The target is TsaE, a bacterial protein that helps make the tRNA modification threonylcarbamoyladenosine. The binding site is a patch of helices and adjoining loops, where hydrophobic side chains lie among polar and acidic ones. The binder is an 83-residue minibinder that meets this patch mainly through its third and fourth helices.

Target sequence: MKSGWTGAITTDVEETIKLGEQFADFIEKGDVFGFEGELASGKTTFIKGILKGLNFNKSVTSPTFTLVNEYDAKFPVIHIDCYREDELERWIKLGLNDYFSDENIVIIEWADKMQSLMPDNTFHVHFSHKSVNSREIILAAT

Starting binder sequence: SKREELEKMLEKAKKDPEARREFLKYLLEYLKKEFKDPEERAELIKIVKNLQRDHERQLKKGKRYNNYFTAAIKYIIKKIAEQ

Predicted structure:
Amino acid sequence: MKSGWTGAITTDVEETIKLGEQFADFIEKGDVFGFEGELASGKTTFIKGILKGLNFNKSVTSPTFTLVNEYDAKFPVIHIDCYREDELERWIKLGLNDYFSDENIVIIEWADKMQSLMPDNTFHVHFSHKSVNSREIILAAT
Amino acid sequence: SKREELEKMLEKAKKDPEARREFLKYLLEYLKKEFKDPEERAELIKIVKNLQRDHERQLKKGKRYNNYFTAAIKYIIKKIAEQ
């Protein structure tokens, strides 16, 4: 990931999407991101923005039931949702580490549930409610 | 016990890249020869081959990631101990 992106406070959905588009300019092939925050804290909206910034303009939904979605953007993007699956053995059987290649971008929602399986160089982004319509989206210090 | 033997090999493999390569090679041959259930054996062999591929990728990059490796080996040791 390129340096210089630290986060922002957004005041609506459109600002969160635009912030995701800006975030995409800092992404490099092989990057792994853990997105952490409460339900409805803007994670999937931000991911829609990222994918838009990577030239993917089709439907984007959280893979809560499928566990993994793959998008053919500027780079292959692997979108993982750990909300429903907390059995580490299931992720190992799926061959999760094959997604951590030099060719992919990996984005993991609810990444705290699989922390023991993630690469040490994972970038963590925290999402929180600032007010009713405001979200705070911050890159964690490493 | 076999579990204790494998856990000692795991600790060495976490510290030394050549020990990791040799441990994965040993474990692959052990599963082929000694693990009885064919469906679980095939699954565990797939995991070991995945770990071999990842180890060689990490060596090319000069990087090492122990988290996934350790979790996957502990799962395999558990399955060996349960058979």

Every structure and outcome here is a computed prediction, and none is a laboratory measurement. Each mutant adds a substitution to the best design so far and is compared with that design.

## Mutant 1: Y65R

Y65R leaves the prediction about level. In a binder loop, Y65 rests against the target's P119 and N121 and hydrogen-bonds to N121. Arginine only grazes the target's N97, F100 and P119. Elsewhere, binder K63 gains a salt bridge to target D102 and binder A72 meets target I92, which may offset the loss. The starting design stays.

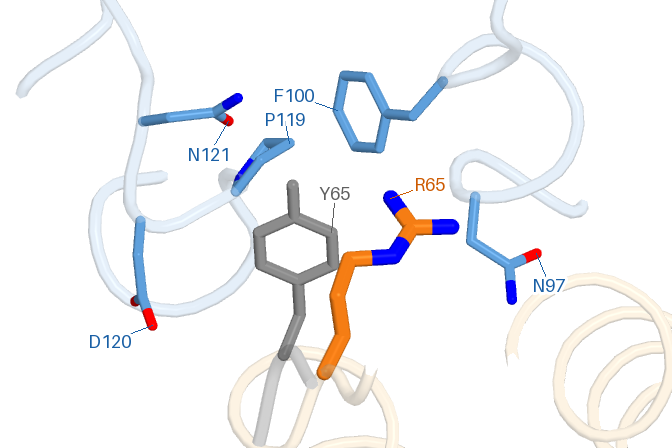
Y65R near target N97, F100, P119, D120 and N121, with the old side chain gray, the new one orange and target residues blue. Each close-up shows one of several predicted models, with close polar atoms joined by dashes; the discussion ignores those that don't recur across predictions.

## Mutant 2: I47A

The predicted effect of I47A is negative. From the binder's third helix, I47 makes a hydrophobic contact with the target's I92. With alanine, the binder can no longer be placed reliably, probably because a methyl group is too short to cover that greasy side chain. Isoleucine is kept.

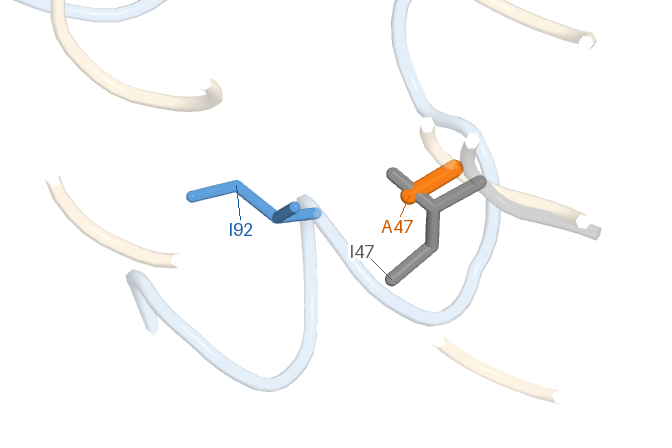
I47A beside the target's I92.

## Mutant 3: D54L

D54L comes out behind in the prediction. Binder D54, in the third helix, only brushes the target's N97, yet leucine leaves the binding mode uncertain. So light a contact does not fully explain this, although a hydrocarbon side chain may be a poor neighbor for an asparagine amide. Aspartate stays.

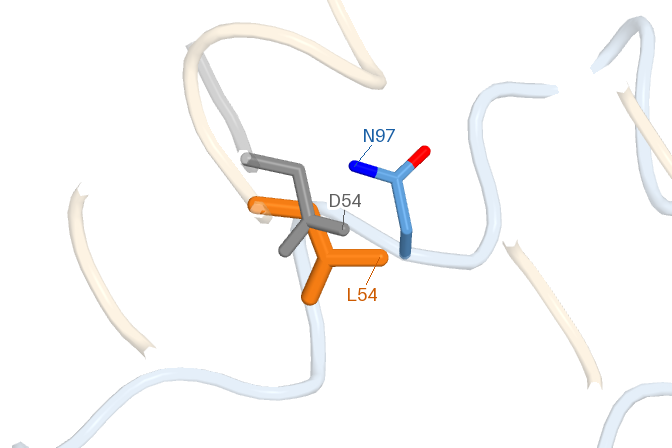
D54L beside the target's N97.

## Mutant 4: K78P

With K78P, the predicted effect is neutral. K78, in the binder's fourth helix, makes only glancing contact with the target's E89. Proline has no lasting contact, while binder A72 settles against target I92. Proline usually disrupts helices, so it may be tolerated here because it lies near the chain's end. It is not carried forward.

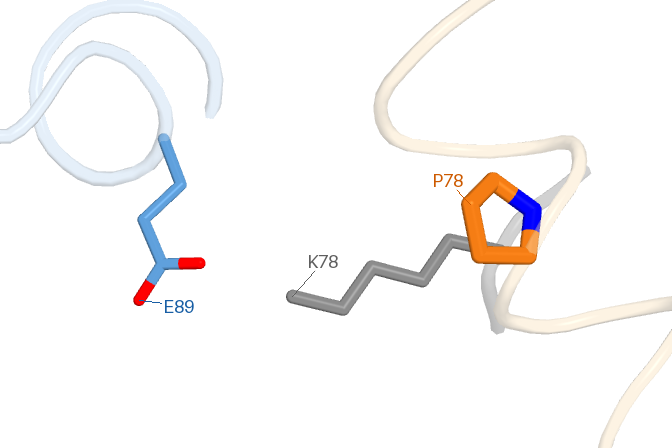
K78P near the target's E89.

## Mutant 5: Y68F

For Y68F, the predicted effect is positive. Y68, in the binder's fourth helix, nestles among the target's I92, L96, N97 and L117 and hydrogen-bonds to the backbone of I92. Phenylalanine gives up that bond but keeps the same neighbors, suggesting that the ring matters more than the hydroxyl in this largely hydrophobic spot.

Other contacts appear too: binder K63 forms a salt bridge with target D102, binder Y65 meets target F100, and binder N67 meets target L117. This mutant becomes the best design so far.

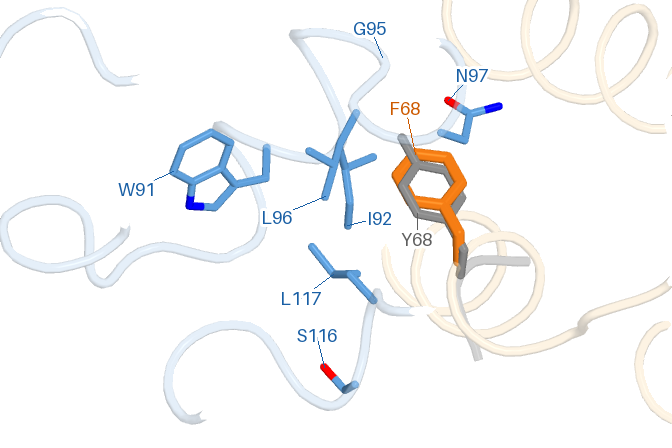
Y68F among the target's W91, I92, G95, L96, N97, S116 and L117.

## Mutant 6: N50Q

N50Q comes out far behind in the prediction. N50, in the binder's third helix, hydrogen-bonds to the target's N97 and D98. Glutamine carries the same amide on a longer arm, but gives no dependable model of the complex. Hydrogen bonds are sensitive to distance and angle, so the extra methylene probably puts the amide out of register. Asparagine remains.

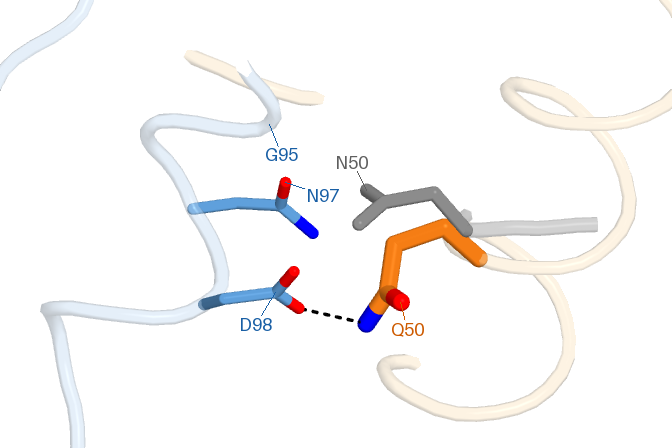
N50Q near the target's G95, N97 and D98.

## Mutant 7: K61E

K61E comes out ahead in the prediction. In the binder's third helix, K61 lies against the target's D102. Glutamate touches both S101 and D102 and hydrogen-bonds to the D102 backbone. That bond plausibly outweighs the repulsion between neighboring acids, since a carboxylate can accept a hydrogen bond from a backbone NH and lysine's side chain cannot.

Binder D54 also gains a hydrogen bond to target N97, and binder R57 regains one to the N97 backbone, while binder Y65 leaves target F100. The best design so far is now K61E/Y68F.

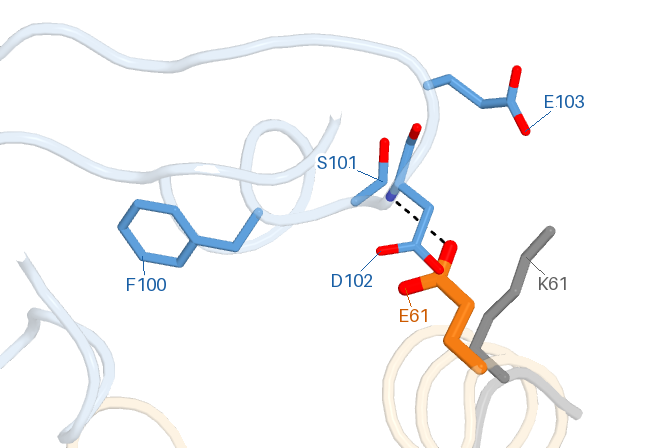
K61E beside the target's F100, S101, D102 and E103.

## Mutant 8: F68A

The predicted effect of F68A is strongly negative. The binder's F68 ring fills the space between the target's I92, L96, N97 and L117, and with alanine the prediction finds no convincing placement. Removing the ring likely leaves a cavity at the heart of the interface. Phenylalanine is retained.

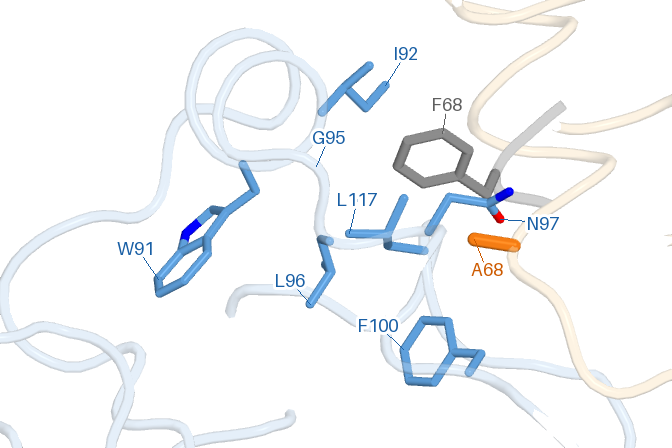
F68A among the target's W91, I92, G95, L96, N97, F100 and L117.

## Mutant 9: N67Y

With N67Y, the design comes out far behind in the prediction. N67, in the binder's fourth helix, sits against the target's S116 and L117 and hydrogen-bonds to D120 and the backbone of M118. With tyrosine, the arrangement of the complex becomes doubtful. The bulky ring probably cannot fit where the compact amide does, or reproduce its bonds. Asparagine stays.

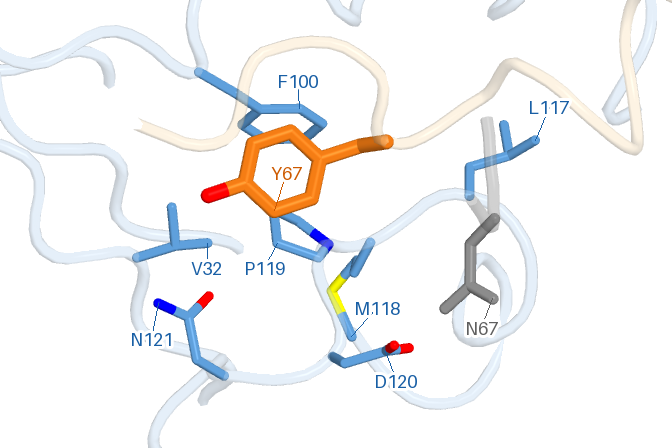
N67Y, laid onto the earlier design's pose, near the target's V32, F100, L117, M118, P119, D120 and N121.

## Mutant 10: R57E

R57E has a large negative predicted effect. From the binder's third helix, R57 forms a salt bridge with the target's D98 and a hydrogen bond to the backbone of N97. The glutamate mutant has no reliable docked position. This charge reversal likely trades attraction to D98 for repulsion, and it also removes the hydrogen-bond donor. Arginine is kept.

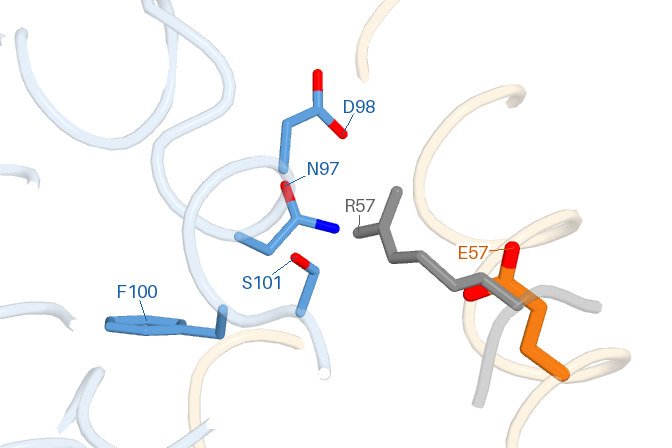
R57E near the target's N97, D98, F100 and S101.

## Mutant 11: A72V

For A72V, the predicted effect is sharply negative. A72, in the binder's fourth helix, just skims the target's I92. Valine might seem a way to add hydrophobic contact, but it leaves the binder's placement unresolved. Its branched side chain may crowd the interface or the binder's own helices, though the contacts cannot say which. Alanine remains.

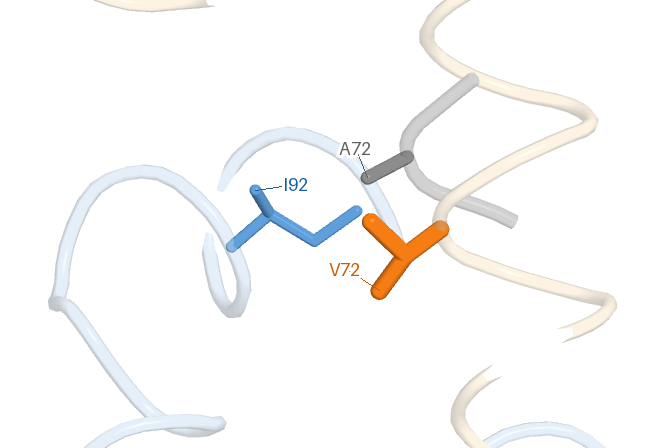
A72V beside the target's I92.

## Mutant 12: F68Y

F68Y comes out roughly even in the prediction. The restored binder tyrosine keeps the ring contacts with the target's I92, L96, N97 and L117, and hydrogen-bonds to N97 and the I92 backbone. Binder Y65 gains a hydrogen bond to target N121 and binder A72 meets target I92, but binder N67 loses its close fit against target S116 and L117.

Phenylalanine's earlier advantage does not recur with E61 present, so the ring appears essential and the hydroxyl's effect dependent on context. The best design so far keeps F68.

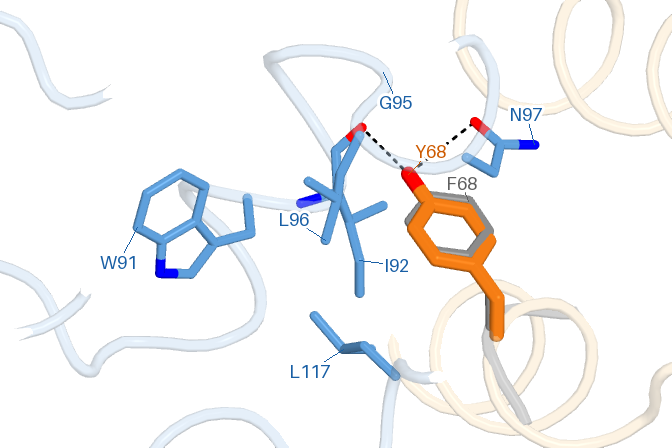
F68Y among the target's W91, I92, G95, L96, N97 and L117.

## Mutant 13: L51V

The prediction puts L51V behind. L51, in the binder's third helix, lightly touches the target's N97, and valine has no persistent contact with the target. That small difference hardly explains the result. Valine is shorter and less suited to helices, so it may support the binder's fold less well. Leucine stays.

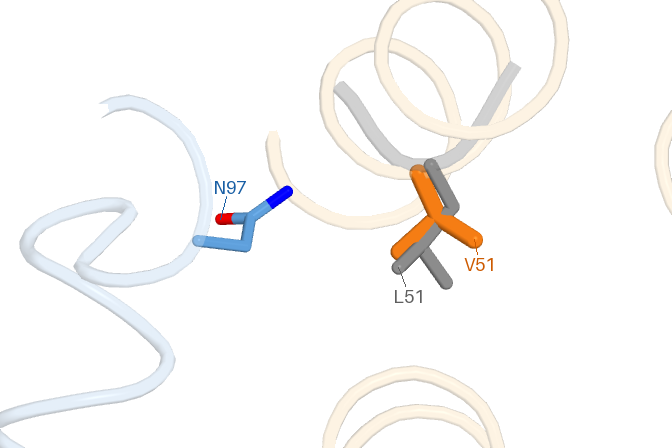
L51V near the target's N97.

## Mutant 14: E61Q

E61Q has a negative predicted effect. Glutamine removes the like-charge pairing between binder E61 and target D102 and still lies against D102, but it loses the backbone hydrogen bond and the contact with target S101. Binder N67 also slips from target S116. The neutral amide seems a weaker partner for this backbone than the carboxylate, so glutamate is retained.

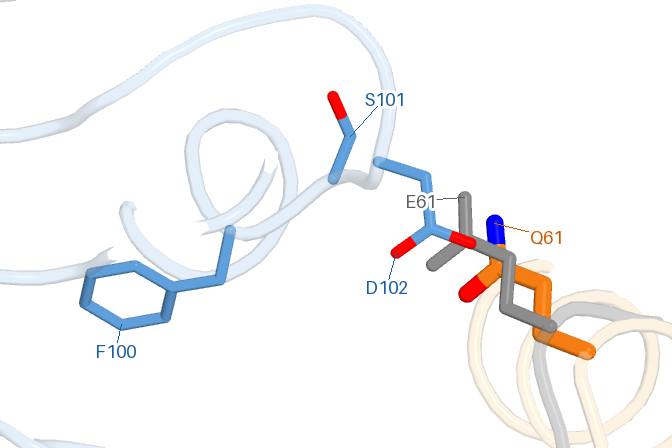
E61Q beside the target's F100, S101 and D102.

## Mutant 15: E61N

E61N comes out behind in the prediction. Where binder E61 contacts target S101 and bonds to the D102 backbone, the shorter asparagine scarcely reaches D102. Binder Y65 regains target F100, but binder D54 and R57 lose their hydrogen bonds to target N97, and binder N67 parts from target S116. The position appears to need both glutamate's reach and its carboxylate, and E61 stays.

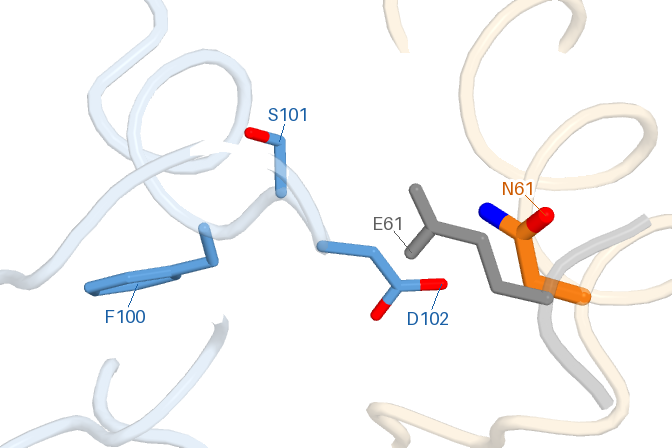
E61N beside the target's F100, S101 and D102.

## Mutant 16: F35M

The predicted effect of F35M is positive. Position 35 lies in a binder loop, and neither phenylalanine nor methionine makes sustained contact with the target, so the contacts do not explain the gain. The more flexible methionine might ease packing within the binder. The substitution is carried forward.

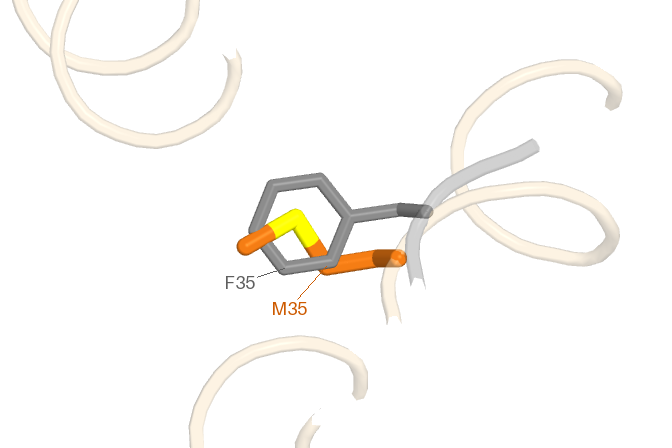
F35M, with no target residue close enough to be drawn.

## The resulting design

The best design overall is F35M/K61E/Y68F. It comes out far ahead of the starting design in the prediction, and its interface is modelled with confidence.

Final binder sequence: SKREELEKMLEKAKKDPEARREFLKYLLEYLKKEMKDPEERAELIKIVKNLQRDHERQLKEGKRYNNFFTAAIKYIIKKIAEQ

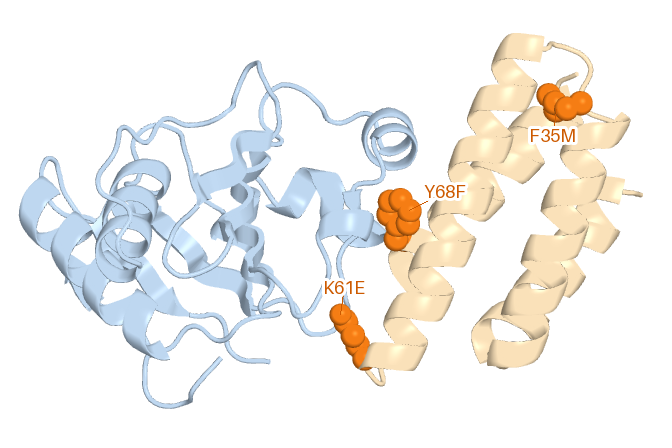
The whole final complex, with the target pale blue, the binder pale orange and the side chains that differ from the start as orange spheres.

## What this target wants

The predictions favor an aromatic ring at binder position 68, set among the target's I92, L96, N97 and L117. Phenylalanine and tyrosine both serve. Beside target I92, they favor a substantial hydrophobic side chain at binder position 47 and a small one at 72.

Around this core, they favor polar side chains of the proper length. Binder N50, D54 and R57 engage the target's N97, with N50 and R57 also holding D98. Binder N67 bonds to target D120 and the M118 backbone. Binder E61 reaches the backbone of target D102, whose charge is met by binder K63. Binder E43 and Y75 also contact target K93, but their importance is untested.

Binder positions 65 and 78 tolerate the substitutions tried, while methionine at 35 and leucine at 51 are preferred for reasons that may lie within the fold. The predictions argue against shrinking binder positions 47 or 68, enlarging 50, 67 or 72, putting leucine at 54, reversing the charge at 57, or replacing the carboxylate at 61 with an amide.